Client: The site I'm interested in has a single phenylalanine, near the end of the target chain. The target is a bacterial four-helix bundle copper-binding protein, and the binder is an 87-residue minibinder.

Target: MADCIRTDHDCADSCHVAINFVARGSSHAKEAVRFCQTLCKACADECDKHEAQHCKACAEACRACEEACKQFLG

Starting binder: MFSRYIFQLLPLALKAYNEGEYEVFRRVIRIARRAVELDGESAEVLVERYREYAEEVRRILEREGYEEGLKDLERLEEIAEELEEAL

This is the structural model for those sequences.
Amino acid sequence: MADCIRTDHDCADSCHVAINFVARGSSHAKEAVRFCQTLCKACADECDKHEAQHCKACAEACRACEEACKQFLG
Amino acid sequence: MFSRYIFQLLPLALKAYNEGEYEVFRRVIRIARRAVELDGESAEVLVERYREYAEEVRRILEREGYEEGLKDLERLEEIAEELEEAL
Repeated sequence: MADCIRTDHDCADSCHVAINFVARGSSHAKEAVRFCQTLCKACADECDKHEAQHCKACAEACRACEEACKQFLG
Repeated sequence: MFSRYIFQLLPLALKAYNEGEYEVFRRVIRIARRAVELDGESAEVLVERYREYAEEVRRILEREGYEEGLKDLERLEEIAEELEEAL
């Protein structure tokens, strides 16, 4: 569970950065989105190891984010 | 954990961009940025602002006729409720 919590925080931080860069129109926005994609995948994979409802909800949110990032990067 | 679902406006905005709904993208990403600026606020403030921002997003999606976004927003609200119960 500690790994899941740490991964959740890392993913949230990366999403925070991606939002700021994308909203600013930064020339580094795609790099931020790629980082977010990577951490969302890792978070979803870790959360899937657990049966608790909040872990399932977290995994679903992270997989949706991973997919959106993937398509955005083309 | 509760604050994380506020940032889920990012995938909604990116999906809109990916599907050519650029006005939805522009408006939602600005709301997502406002939500990010709440980092460090109390749980009570975050809950109140989330509801406010979700309503703004809903109005944008309805105006633009972006039905996929409305489904996504509804699912995000369900996820938020599940995460609140874990607090």

Consultant: That phenylalanine is F72, on a helical surface rich in alanine and cysteine. The binder starts with helices 1, 2 and 4 against the target. Every structure and effect we discuss is predicted, and none comes from measurement.

Client: True or false: with P11A+L14Y, the binder holds the target less well than the starting design.

Consultant: True, predicted binding is far weaker. In binder helix 1, P11 rests on target C65, and L14 on A68, C69 and F72. The variant has no reliable pose. Tyrosine may be too bulky and polar there, but the swaps can't be judged separately.

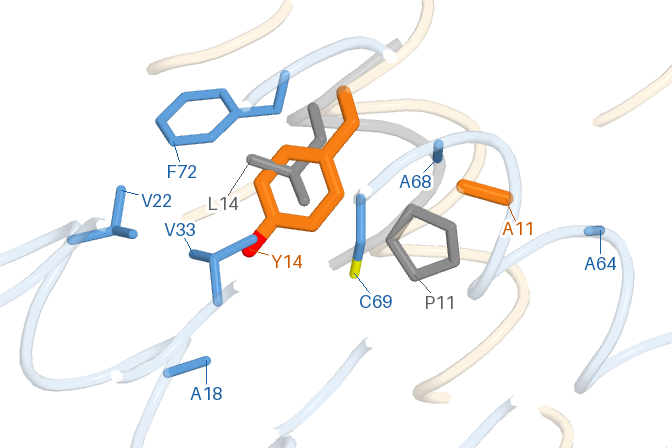
P11A+L14Y near target A64, A68, C69 and F72, with old side chains gray, new ones orange and target residues blue. Each close-up shows one of several predicted models, with close polar atoms joined by dashes; the text follows the consensus of the predictions, so the two can differ.

Client: Compare F7K+R30Q with the running best, still our starting design. Which binds more tightly?

Consultant: The variant is predicted to, and becomes the running best. F7 in helix 1 only grazes target A12 and C15, whereas lysine lies along C11, C15, A61 and C62 and forms a salt bridge with D8. In helix 2, R30 has no lasting contact, while glutamine hydrogen-bonds to the backbone of target A23. Either could help, evidently outweighing losses such as binder R33's hydrogen bond to target N20.

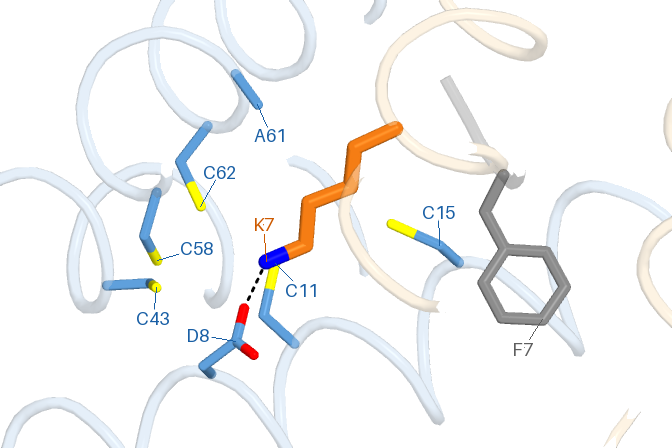
F7K near target D8, C11, C15, A61 and C62, with the old binder overlaid on the new pose.

Client: Does N18L strengthen binding?

Consultant: No, predicted binding stays about the same, so we keep N18. This helix 1 asparagine hydrogen-bonds to the backbone of target A68 and F72 and leans on Q71 and F72. Leucine keeps only the packing, which suggests those bonds are dispensable.

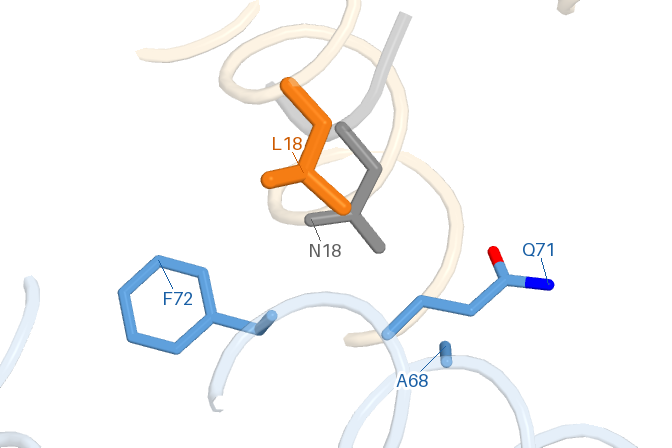
N18L beside target A68, Q71 and F72.

Client: If K15W+A32M were the only difference from the running best, would binding remain the same?

Consultant: No, it is predicted to fall sharply. K15 in helix 1 touches target A68, and A32 in helix 2 sits against I19. With both enlarged, no dependable pose emerges, perhaps because one or both hold the helices off the target.

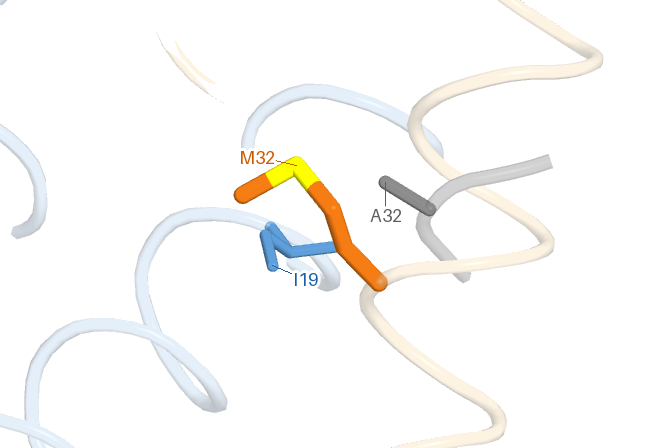
A32M beside target I19, overlaid on the earlier pose.

Client: Should K7L+L14R be considered a downgrade?

Consultant: Yes, a large predicted downgrade, with no convincing pose. Leucine can't reproduce K7's salt bridge to target D8, and arginine brings a charge where L14 meets the nonpolar A68, C69 and F72. Either could be costly.

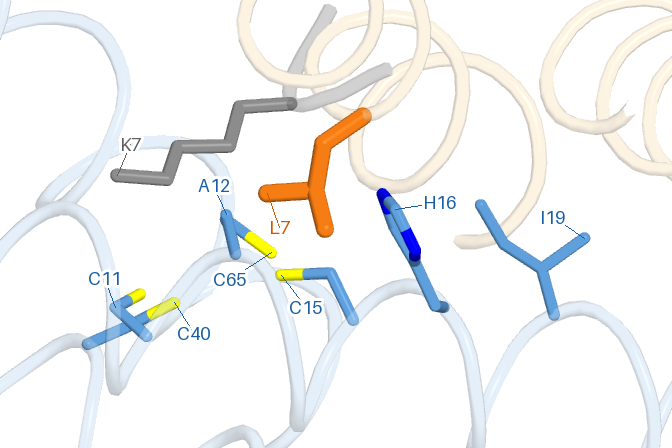
K7L near target C11, A12 and C15, overlaid on the earlier pose.

Client: Say we engineered F25W into the binder. Gain, loss or no real change?

Consultant: A predicted loss. F25 in helix 2 lies against target V22. Tryptophan keeps that contact and reaches F72, while binder F2 leaves target H16. The larger ring may shift the fit, though the contacts don't clearly explain the result.

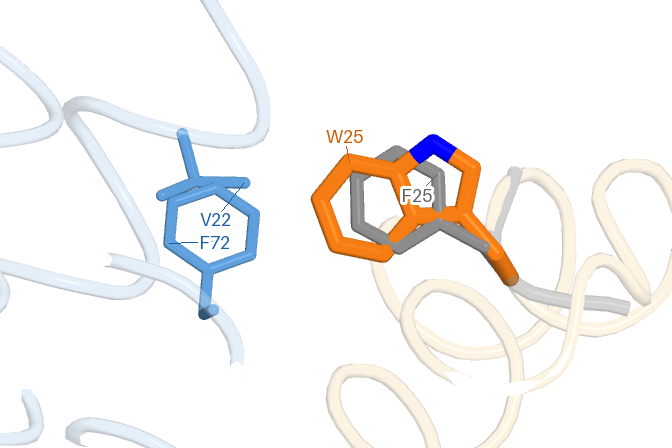
F25W beside target V22 and F72.

Client: True or false: with L14V+I29V, the binder no longer binds as well as the running best.

Consultant: True, predicted binding is much weaker, and the pose is uncertain. L14 reaches target A68, C69 and F72, while I29 in helix 2 covers V22 and A23. Both swaps stay hydrophobic but remove a carbon, so the side chains may fall short of those surfaces.

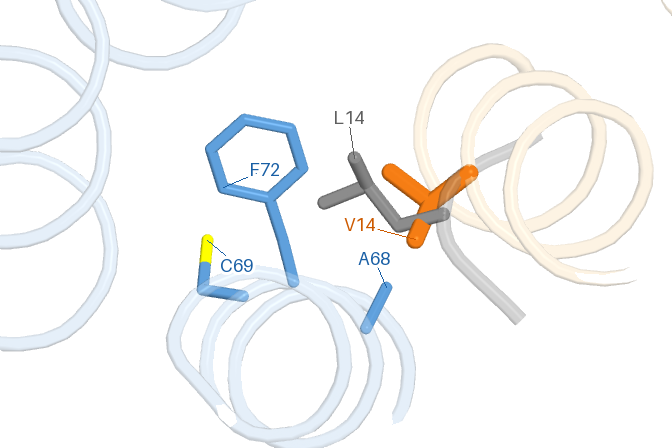
L14V beside target A68, C69 and F72.

Client: Which binds more tightly, L14F+V36E or the running best?

Consultant: The running best, by a wide predicted margin. Phenylalanine keeps L14's partners and adds target I19, V22 and V33. In helix 2, V36 covers target H16 and I19, whereas glutamate hydrogen-bonds to H16 but gives up I19. The ring may crowd the interface, or the charge may be poorly placed. New contacts don't guarantee a better fit.

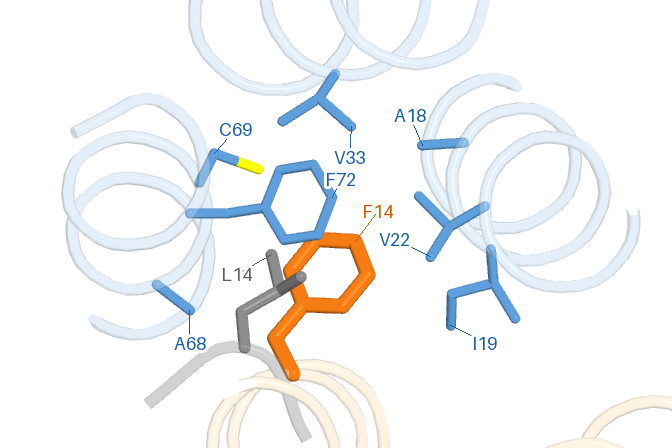
L14F among target I19, V22, V33, A68, C69 and F72.

Client: Does P11T strengthen binding?

Consultant: Yes, it is predicted to, and it joins the running best. Proline touches target C65, while threonine settles against A64, and binder I29 picks up target I19. Threonine restores the backbone hydrogen-bond donor that proline lacks, so it plausibly steadies helix 1 while staying compact.

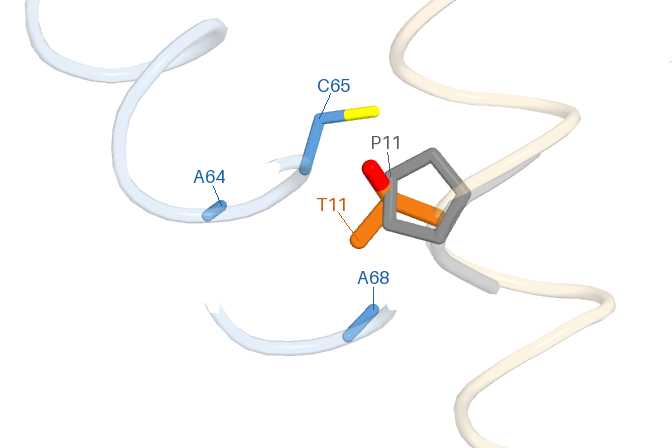
P11T near target A64, C65 and A68.

Client: With K15S+E37D as the only difference, would binding remain the same?

Consultant: Yes, it is expected to stay about level, so neither swap is kept. Binder position 15 now only brushes target A68, as lysine or serine, and position 37 in helix 2 makes no lasting contact with either acid. Both seem peripheral.

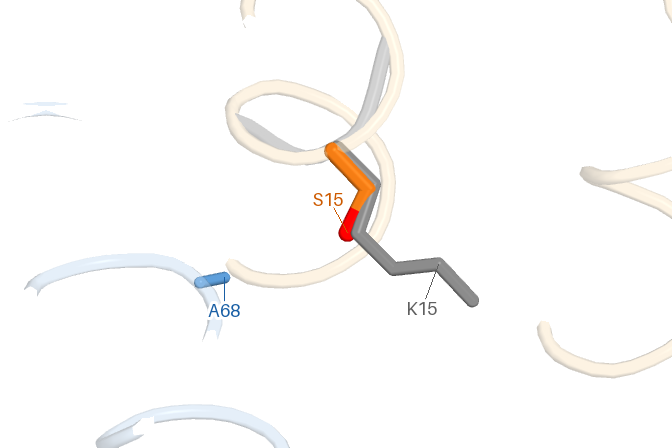
K15S beside target A68.

Client: Would L14K+F25L count as a downgrade?

Consultant: Yes, a severe one in the prediction, which finds no trustworthy pose. Lysine puts a charge where L14 meets target A68, C69 and F72, and leucine removes the ring that F25 lays on V22. The hydrophobic contact could suffer at either place.

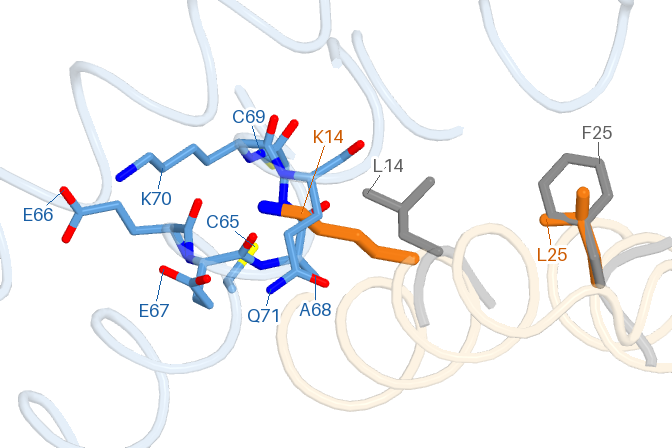
L14K+F25L, with target C65, A68, C69 and Q71 drawn, overlaid on the earlier pose.

Client: Say we put in R33K. Gain, loss or no real change?

Consultant: No real change is predicted, and R33 stays. This helix 2 arginine rests on target A23, while lysine skims I19, N20 and A23. Both are long and positive, and arginine's particular head group seems to add little.

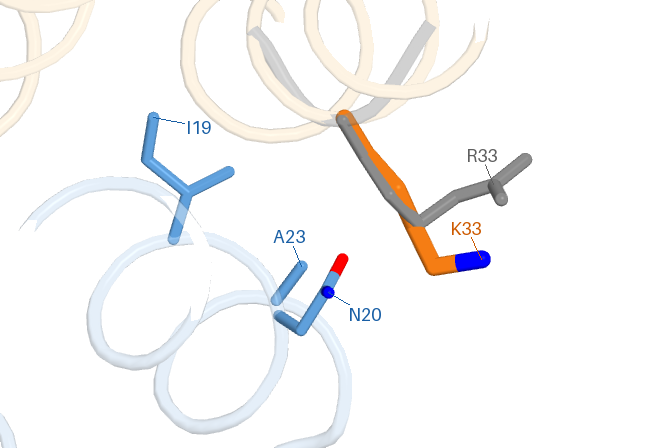
R33K near target I19, N20 and A23.

Client: True or false: N18V+R33K binds less well than the running best.

Consultant: True, far less well by prediction, with no settled pose. R33K alone is neutral, so suspicion falls on valine replacing N18, which meets target A68, Q71 and F72. Leucine is tolerated there, so hydrophobicity is an unlikely cause. Valine branches right beside the backbone, which may obstruct a close approach.

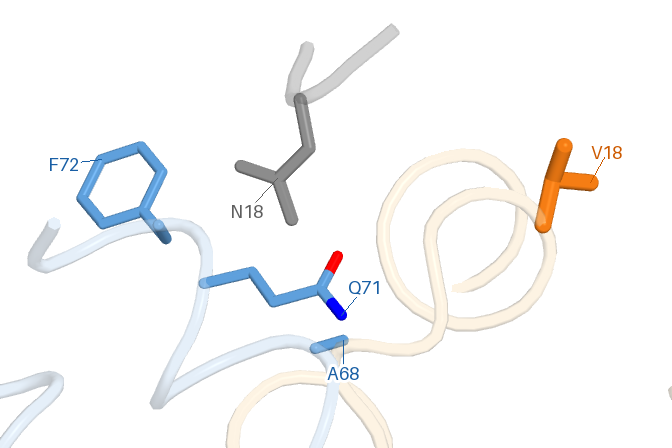
N18V near target A68, Q71 and F72, overlaid on the earlier pose.

Client: Compare Q30V+A32R with the running best. Which is tighter?

Consultant: The running best is predicted to be much tighter. Valine loses Q30's hydrogen bond to the backbone of target A23. Arginine trades A32's contact with I19 for hydrogen bonds to H16 and N20, and binder I29 comes off target V22. The new polar contacts apparently can't repay these losses.

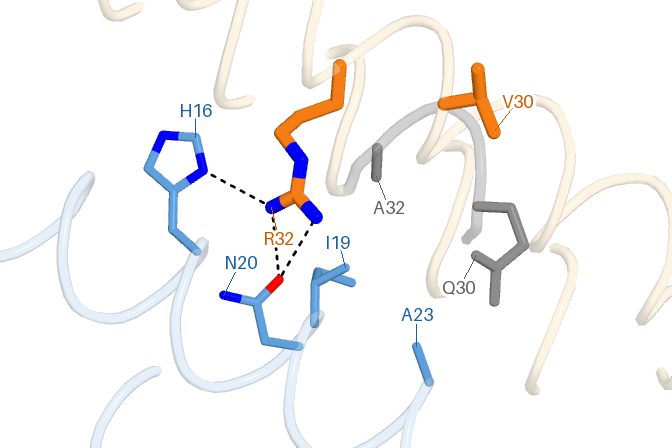
Q30V+A32R near target H16, I19, N20 and A23.

Client: Does R4V+I29F strengthen binding?

Consultant: No, modelled binding gets much weaker. In helix 1, R4 touches target A57, while valine touches C58 instead. Phenylalanine meets the same I19, V22 and A23 as I29 does. Its rigid ring might fit less well, but the contacts offer little explanation.

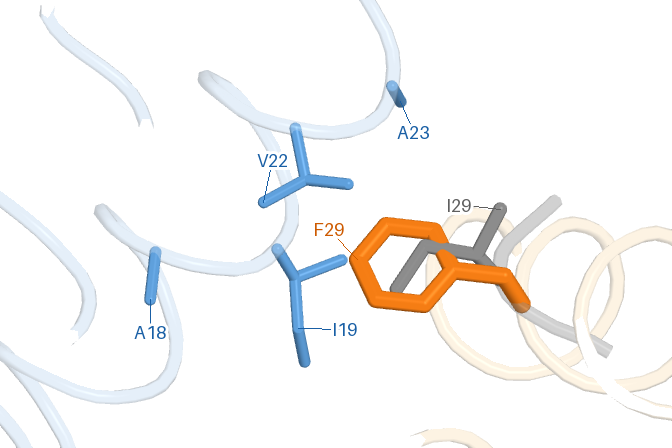
I29F near target A18, I19, V22 and A23.

Client: If M1S+N18G were the only difference, would binding remain the same?

Consultant: No, it is predicted to increase, and both swaps enter the running best. Binder position 1, at the chain's tip, has no stable contact either way. Glycine gives up N18's hydrogen bonds and only grazes target Q71, but binder T11 now reaches A68 and F25 reaches F72. Removing the side chain may let the binder settle closer, although the glycine's effect isn't isolated.

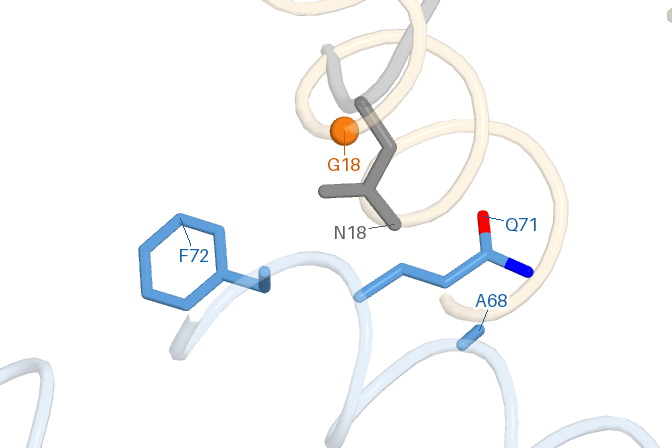
N18G near target A68, Q71 and F72.

Client: Is I6T+T11W a downgrade from the running best?

Consultant: Yes, a steep predicted one. In helix 1, I6 hardly meets target H16 and I19, while threonine hydrogen-bonds to H16. Tryptophan adds A61 and C65 to T11's partners, A64 and A68. Yet binder R4, K7 and L10 lose target A57, C62 and C65 respectively, so the big ring may be levering the helix away.

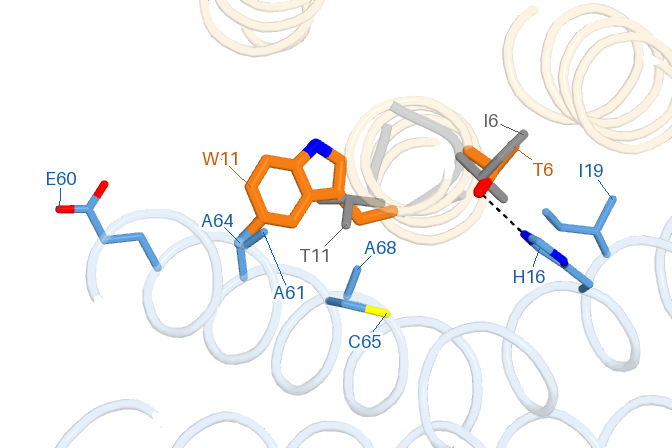
I6T+T11W near target H16, I19, A61, A64, C65 and A68.

Client: Which design comes out best overall?

Consultant: The one carrying M1S+F7K+P11T+N18G+R30Q. It has a confidently modelled interface and is predicted to bind far better than the start.

Final binder: SFSRYIKQLLTLALKAYGEGEYEVFRRVIQIARRAVELDGESAEVLVERYREYAEEVRRILEREGYEEGLKDLERLEEIAEELEEAL

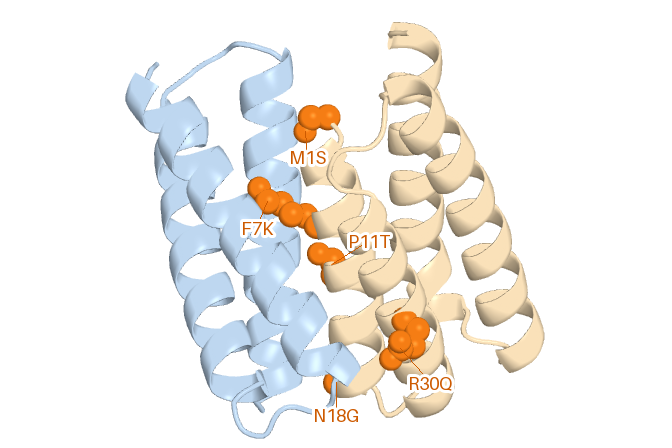
The whole final complex, with the target pale blue, the binder pale orange and side chains that differ from the start as orange spheres.

Client: So what does this target want from a binder?

Consultant: The predictions favor closely fitted hydrophobic side chains with polar contacts around them. On binder helix 1, L10 covers target C15, I19 and C65, L14 meets A68, C69 and F72, and Y17 also rests on F72. Every design replacing L14 fares far worse, though each carries a second swap. On helix 2, F25, I29, A32 and V36 cover the target's stretch from H16 to A23, with F25 also reaching F72.

The favored polar partners are lysine at binder position 7 for target D8 and glutamine at 30 for the A23 backbone, while R75 on helix 4 pairs with E60. Position 11 suits a compact threonine, and 18 does best in the design with glycine. Positions 15, 33 and 37 tolerate modest swaps.

The predictions argue against tryptophan at 25 and valine at 18. Less certainly, since the swaps come in pairs, they discourage bulk at 11 or 32, resizing 14 or 29, and charges at 14, 32 or 36.